The target is a bacterial DNA-deoxyinosine glycosylase, with this sequence: MQIHSFGPIVDENSKVLILGSIPGVKSLEKNQYYGHPRNQFWKIIYTMFDEKVEEDYEKKVRFLLTHKIALWDVVKSCYREGSLDSNIKKPEINDFGMLFSKYPNIKFIFFNGSKAEEIFKRKVDKELVRGKQLFRLPSTSPARAISFNEKLKYWMKIKEYLKE

We start from this minibinder: QPGLSERDRERMARLLRRIARGDEDISLEEFDEMMDILDESGQSELARAYLRFADRGSREAFRELRRIFER

Modelled complex:
């Protein structure tokens, strides 16, 4: 099945970019980043700022932007058998040259899981990230078998680079 | 009584091995598919342990799930 990722959540004030690999089936059905109810992404993001998760998706988008956090995925389109990230075939990569040219305040890139980092470093020209810092965070999926609080400790690094 | 088929038991074993080695490629949709299989099997203790792991994602919940599966 051919799938297409979402456009970025970003504005001129964004400092941090969080990258996943590709949307899951539930996210595509809802047309929302991290739409699966068991994905801990939104709970982690809100908890980083001592806030309770909001249910309204447009409020979630505004929450990210208010905190200077951009969101995208590495893969623009691909063919995927079932719902496994390991089954990604023929990936087309999003245009990071255009993104960084339009949004030059993005200085820090955080990968949500190892697959996003692997694809990005393999497919994206190193010159496009010259002067930027790249970090890998544990996946917000429960398949990454460490506790929520342990994941949160790693994800709190984002706040360090946002200069609360 | 119906139980896990040999195919579904092997599928579960493979899933648990991938989780144990830290494989982050496992999707939540795959978790949902396995949950449906466990519910239909009548394996109530295993299904509840699986649900707890799918909700929590912790090492402790994973170890409990694996212990119950391997019993």
């Amino acid at each position: 099945m051919q799938i297409h990722s979402f456009g970025p959540i970003v504005d001129e004030n964004s400092k941090v970019l969080i990258l996943g690999s590709i949307p899951g089936v539930k996210s595509l059905e809802k047309n929302q980043y991290y739409g699966h109810p068991r994905n801990q992404f939104w709970k982690i993001i809100y908890t980083m700022f001592d806030e309770k998760v909001e249910e309204d998706y447009e409020k979630k988008v505004r929450f990210l932007l208010t905190h200077k956090i951009a969101l995208w995925d590495v893969v623009k389109s691909c063919y995927r058998e079932g719902s496994l990230d390991s089954n990604i075939k023929k990936p087309e990569i999003n245009d990071f040259g255009m993104l960084f040219s339009k949004y030059p305040n993005i200085k820090f890139i955080f990968f949500n899981g190892s697959k996003a980092e692997e694809i990005f470093k393999r497919k994206v020209d190193k010159e496009l990230v010259r002067g930027k810092q790249l970090f890998r965070l544990p996946s917000t999926s429960p398949a990454r078998a460490i506790s929520f609080n342990e994941k949160l400790k790693y994800w709190m690094k984002i706040k360090e680079y946002l200069k609360e | 009584q119906p139980g896990l088929s040999e195919r579904d038991r092997e599928r579960m074993a493979r899933l648990l091995r991938r989780i144990a080695r830290g494989d982050e490629d496992i999707s939540l949709e795959e978790f949902d598919e396995m949950m449906d299989i466990l519910d239909e099997s009548g394996q109530s203790e295993l299904a509840r342990a699986y649900l707890r792991f799918a909700d929590r994602g912790s090492r402790e919940a994973f170890r409990e799930l694996r212990r119950i599966f391997e019993r």

Nothing here is measured: every structure and every effect on binding is a model's prediction.

Our first design changes the binder's I to K at position 26, A to E at position 54 and G to Q at position 57. The predicted complex is looser than the starting one. Originally, I26 rests against target A143, A54 grazes target R38 and P142, and G57 makes a backbone hydrogen bond with target I146. The variant cannot be placed reliably, so we cannot tell which change matters. The starting binder remains the current lead.

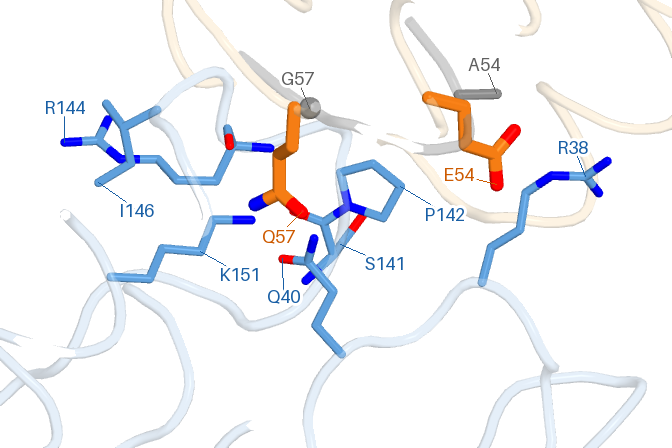
G to Q at position 57 and A to E at position 54, overlaid on the earlier pose, with old side chains gray, new ones orange, and target residues including R38, P142 and I146 blue. Each close-up shows one of several predicted models, with close polar atoms joined by dashes; the text goes by what most predictions agree on, which may be fewer bonds.

After changing E to S at position 30, M to L at position 35 and S to N at position 58, the predicted affinity is higher. Position 30 gives up its packing against target L84, and L35 only brushes target R38. In a binder loop, N58 settles against target S147, which serine hardly reached. That extra reach may help, though we cannot separate the three changes. All carry forward.

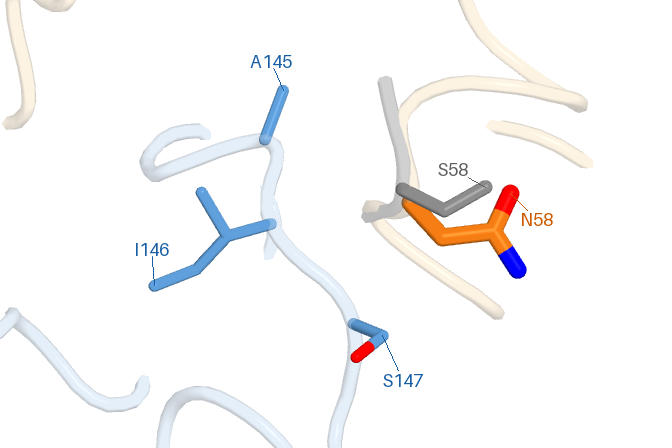
S to N at position 58, beside target A145, I146 and S147.

With E to I at position 29 and F to N at position 31, modelled binding worsens sharply. In the current lead's second helix, E29 hydrogen-bonds to the backbone of target V25 and K26, while F31 lies against target P142 and A143. The new pose is uncertain, but isoleucine's side chain cannot hydrogen-bond, and asparagine lacks a broad nonpolar face. We keep neither.

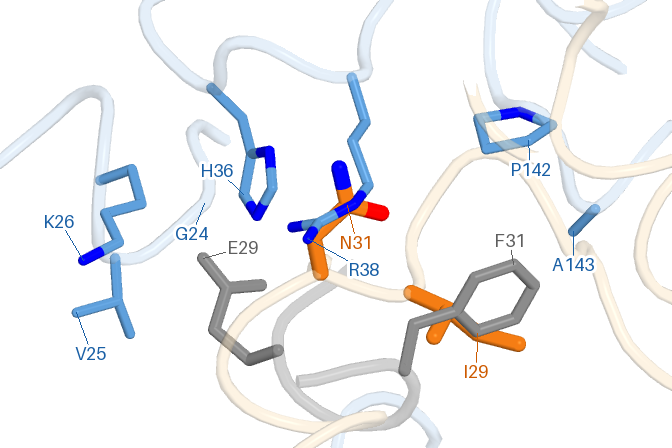
E to I at position 29 and F to N at position 31, overlaid on the earlier pose near target V25, K26, P142 and A143.

Introduced into the current lead, D to N at position 25 and E to V at position 29 produce a large predicted loss in binding. The binder's D25 sat against target K115, and asparagine removes a negative charge beside that lysine. Valine cannot replace E29's hydrogen bonds to the target backbone. Without a dependable pose, either loss could be responsible, and the lead stands.

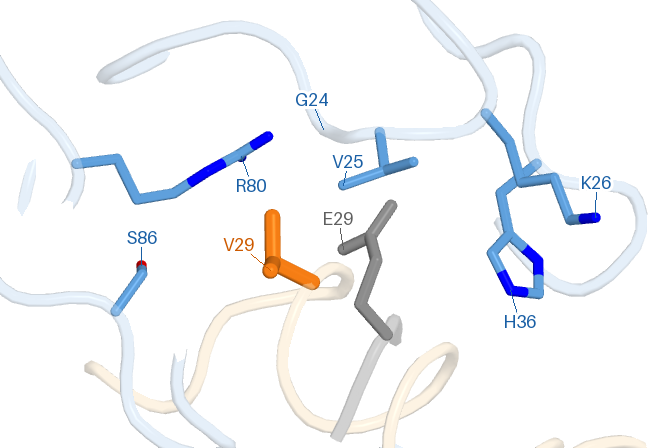
E to V at position 29, with target G24, V25, K26 and R80.

Applied to the lead, F to Y at position 31 and A to M at position 54 are predicted to be strongly detrimental. Both original residues lie by target P142, F31 closely and A54 only lightly. An added hydroxyl or a longer side chain might fit poorly there, but the variant's placement is too uncertain to say. Both are dropped.

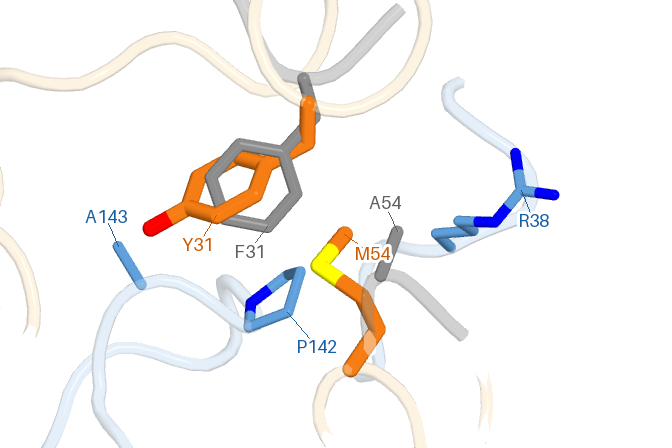
F to Y at position 31 and A to M at position 54, around target R38, P142 and A143.

Changing L to M at position 28 and A to L at position 54 makes the binder much stickier toward the target in the model. M28 keeps leucine's contacts with target H36 and P142 but lets go of R38 and N39. From the third helix, L54 now presses against target R38 and P142, plausibly filling space that alanine left open. Elsewhere, binder R11 and S30 gain packing against target L84, and binder R14 forms a salt bridge with target D85, while binder D32 loses its bridge to target R38. The credit belongs to the pair, and this becomes the current lead.

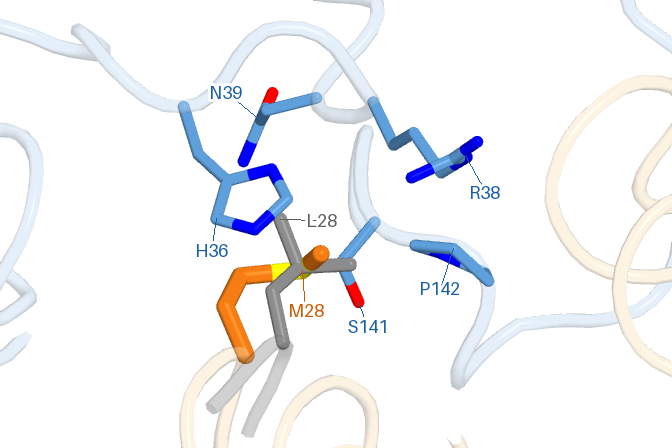
L to M at position 28, among target H36, R38, N39 and P142.

The complex bearing L to Y at position 54 and R to H at position 59 is expected to be looser than the lead's. Y54 preserves the packing against target R38 and P142 and adds a hydrogen bond to target H36. H59 still meets target I146, but arginine's salt bridge to target E150 is gone, as are the binder's R11 and R14 contacts with target L84 and D85. Those losses may outweigh the new bond, so we keep L54 and R59.

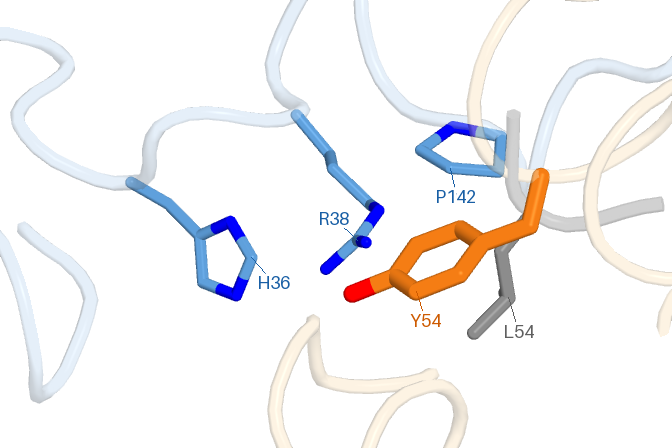
L to Y at position 54, with target H36, R38 and P142.

After S to D at position 27 and E to T at position 33, the computed affinity is lower. Position 27 only skims the target with either residue. E33, however, lay against target S83 and L84 and hydrogen-bonded to the L84 backbone, whereas T33 makes no lasting contact. Losing glutamate's reach to this target loop is the likelier explanation. The lead is unchanged.

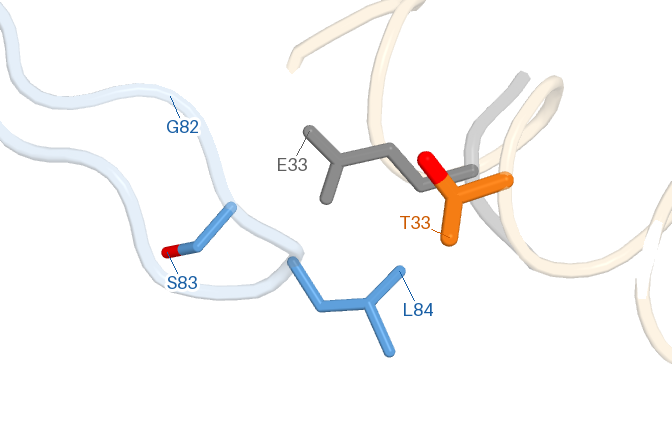
E to T at position 33, facing target G82, S83 and L84.

Predicted binding with I to S at position 26, I to Y at position 37 and N to Q at position 58 worsens greatly. In the lead, I26 contacts target A143, I37 just reaches target L84, and N58 rests on target S147. Serine removes nonpolar surface, while the other two changes add bulk. No trustworthy pose emerges to distinguish these effects, and we discard the design.

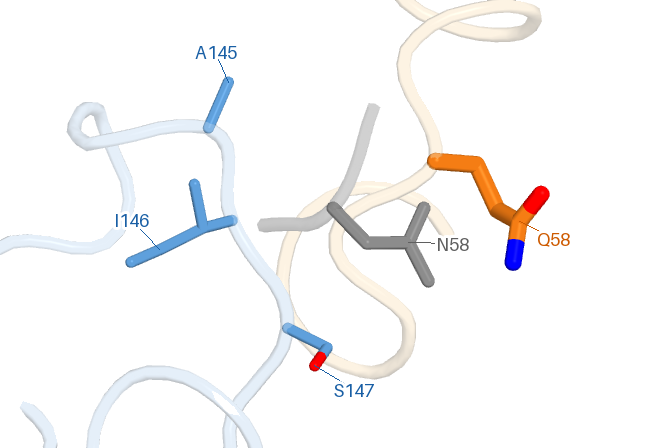
N to Q at position 58, near target A145, I146 and S147.

Put into the current lead, E to R at position 24, I to K at position 26 and F to Y at position 53 produce a large loss in modelled binding. E24 hydrogen-bonded to target S114 and S139 and paired with target R144, so arginine would bring like charges together. The other changes add charge or polarity where I26 met target A143 and F53 met target P142 and A145. These are plausible penalties, though the new arrangement is unresolved. None carries forward.

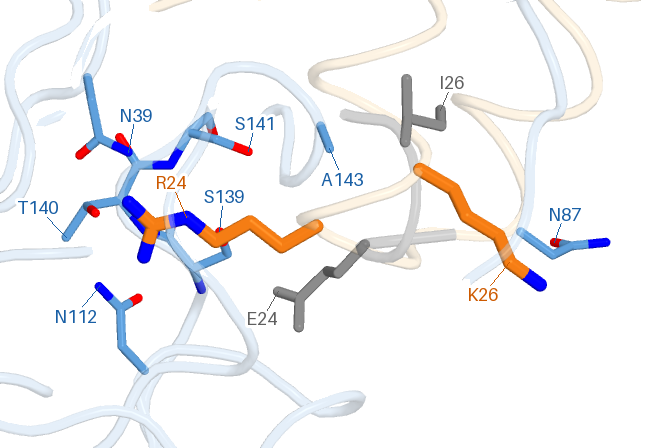
E to R at position 24 and I to K at position 26, overlaid on the earlier pose near target S139, S141 and A143.

Together, E to Y at position 24, E to W at position 29 and D to E at position 32 are predicted to be highly detrimental. Aromatic rings replace acids that hydrogen-bonded to the target backbone, and E29 also had a salt bridge to target R80. Lengthening D32 could disturb its hydrogen bond to target H36. We have no reliable structure to test these ideas, and the lead stays.

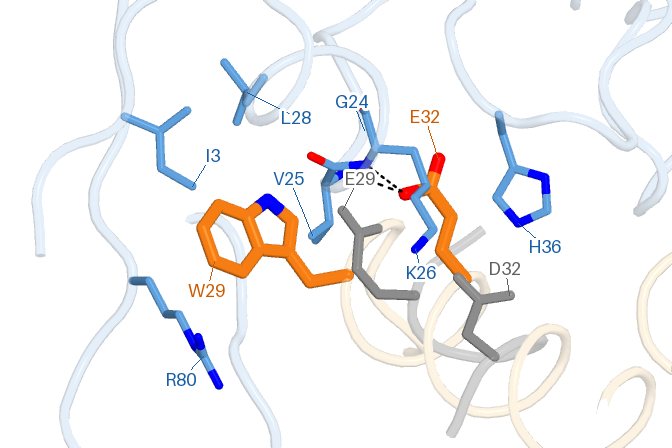
E to W at position 29 and D to E at position 32, with target V25, K26, H36 and R80.

Changing E to F at position 29 and D to W at position 55 leaves the binder far less sticky, by prediction. Each acid was paired with a target arginine, E29 with R80 and D55 with R38. The variant's pose is in doubt, but neither ring can form a salt bridge, and their bulk apparently offers no substitute. We retain both acids.

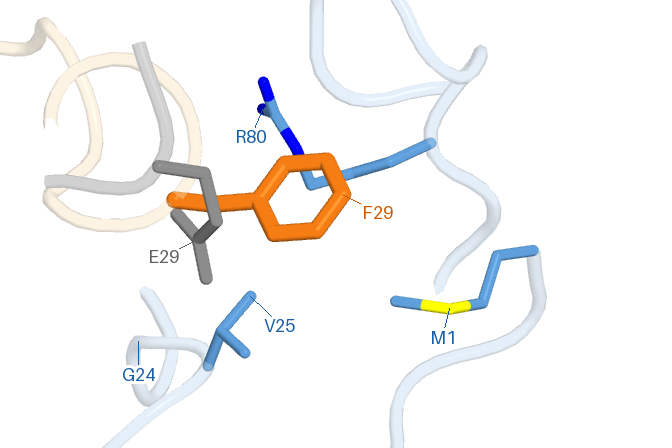
E to F at position 29, beside target G24, V25 and R80.

The complex with L to I at position 15 and E to D at position 29 is predicted to be tighter than the lead's. Position 15 has no stable target contact before or after. D29 does what glutamate did: it sits against target G24 and V25, bonds to the V25 backbone and pairs with R80. Nearby, binder E24 gains packing against target S114 and A143, binder D25 gains a hydrogen bond to S114, and binder I26 leaves A143. Perhaps the shorter acid lets that loop settle differently, though I15 could also contribute. This is the new lead.

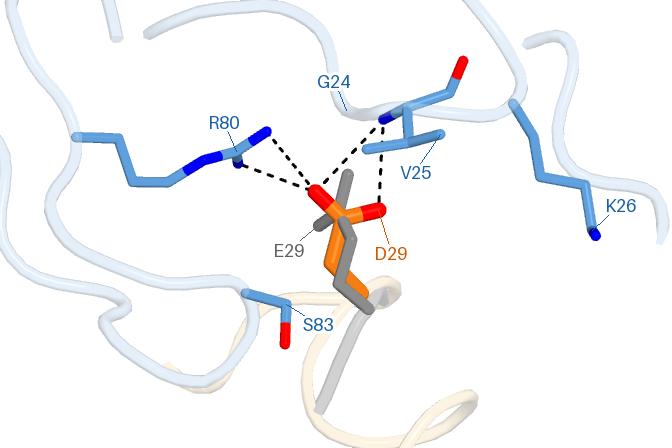
E to D at position 29, among target G24, V25, K26 and R80.

After E to W at position 33 and N to L at position 58, the expected affinity is much lower. Both swaps put hydrophobic groups where polar ones met target loops, E33 at S83 and L84, and N58 at S147. The variant has no well-defined placement, but losing glutamate's bond to the L84 backbone would echo the threonine design. We keep neither change.

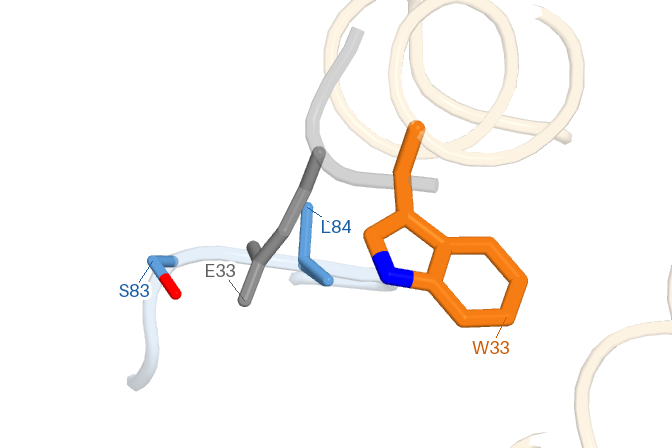
E to W at position 33, with target S83 and L84.

With F to P at position 31 and G to N at position 57, computed binding worsens severely. Proline removes the ring lying against target P142 and A143 and may distort the binder's second helix. Glycine's flexibility may be what lets its loop make the backbone hydrogen bond with target I146. Lacking a credible new pose, we can only infer these causes. The lead stands.

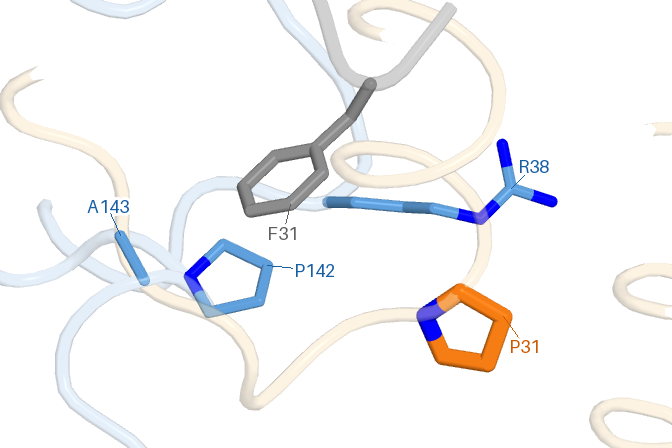
F to P at position 31, overlaid on the earlier pose by target R38, P142 and A143.

Introduced into the current lead, E to S at position 24 and D to S at position 25 produce a large predicted loss. S24 still touches target A143 and R144, but loses the backbone hydrogen bonds to target S114 and S139. S25 stays against target K115 without aspartate's bonds to S114 and K115. Contact alone seems insufficient for this loop, and we leave both serines behind.

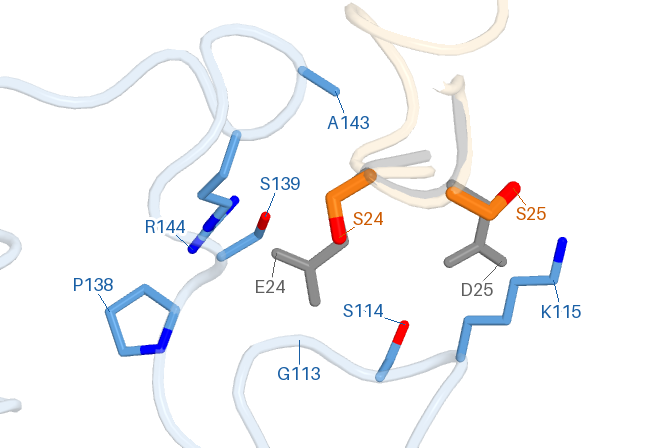
E to S at position 24 and D to S at position 25, near target S114, K115, S139 and R144.

Applied to this lead, I to L at position 19, E to D at position 33 and N to F at position 58 are predicted to be very harmful to binding. I19 only grazed target A143 and A145. D33 keeps the charge but may fall short of the target's L84 backbone, while F58 puts a large ring where asparagine met target S147. The uncertain pose leaves the cause open, and all three are dropped.

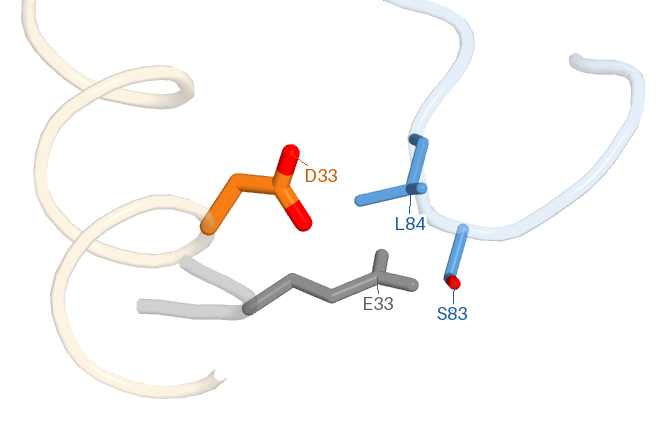
E to D at position 33, overlaid on the earlier pose beside target S83 and L84.

Changing R to Y at position 18 and D to V at position 32 renders the modelled binder far less sticky. R18 had no persistent target contact, whereas D32 both leaned on and hydrogen-bonded to target H36. Valine cannot supply that bond, making it the more obvious suspect, although the variant cannot be positioned with confidence. We stay with the current lead.

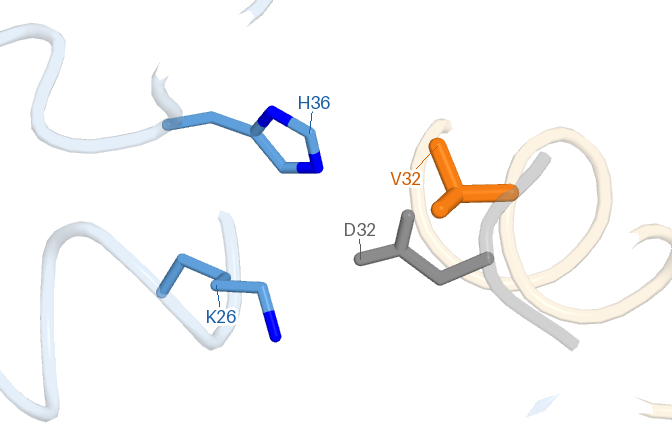
D to V at position 32, overlaid on the earlier pose with target K26 and H36.

The complex bearing E to D at position 24 and L to S at position 51 is predicted to be tighter than the lead's. D24 stays against target G113, S139, A143 and R144 and hydrogen-bonds to both the backbone and side chain of S114, though no longer to S139. S51 hydrogen-bonds to target R38, which leucine scarcely touched. Meanwhile, binder D25 loses its bonds to target S114 and K115, but also its closeness to the like-charged target E118. New bonds and reduced repulsion may both help, and both changes are kept.

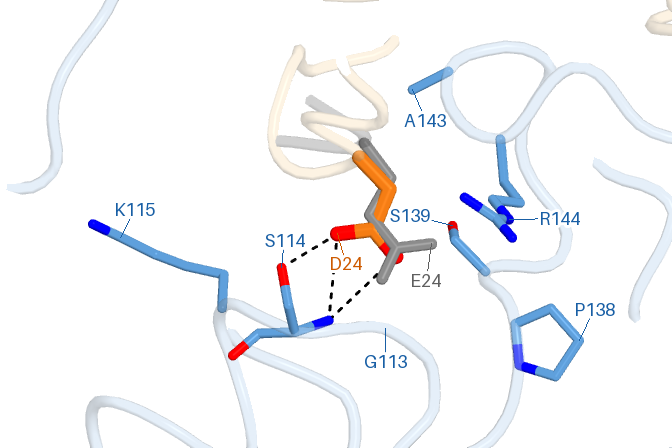
E to D at position 24, among target G113, S114, S139 and R144.

That design is the best overall, with a confidently modelled interface and far better predicted binding than the start: QPGLSERDRERMARILRRIARGDDDISMDSFDEMLDILDESGQSELARAYSRFLDRGNREAFRELRRIFER

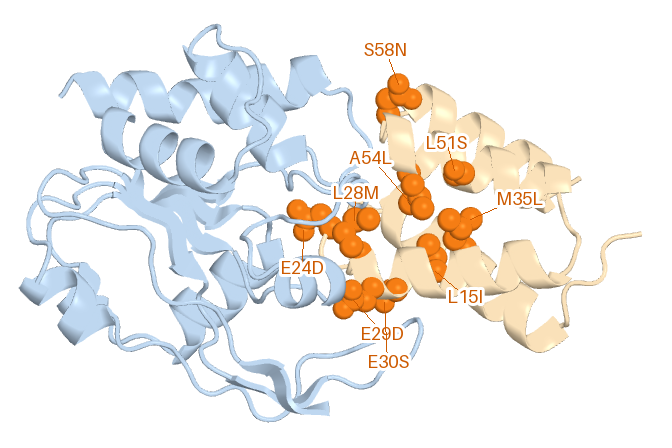
The whole final complex, with the target pale blue, the binder pale orange and side chains that differ from the start as orange spheres.

So what does this target want? Because changes always came in groups, our reading of each position is an inference. The predictions favor acids that can hydrogen-bond to the target: aspartate at binder position 24 for S114, at 29 for V25 and the charge of R80, and at 32 for H36. At binder position 33, they favor the longer glutamate, which reaches the target's L84 backbone.

They also favor a nonpolar cluster around target P142, built from binder M28, F31, F53 and L54. Around it lie complementary charges: binder D55 with target R38, binder R59 with target E150, and binder R14 and R18 with target D85. Binder S51, G57 and N58 supply small or polar partners for target R38, I146 and S147, respectively.

The predictions argue against hydrophobic replacements for the interface acids, reversing or removing the charge at position 24, shortening position 33, giving up phenylalanine at 31, and enlarging positions 57 and 58.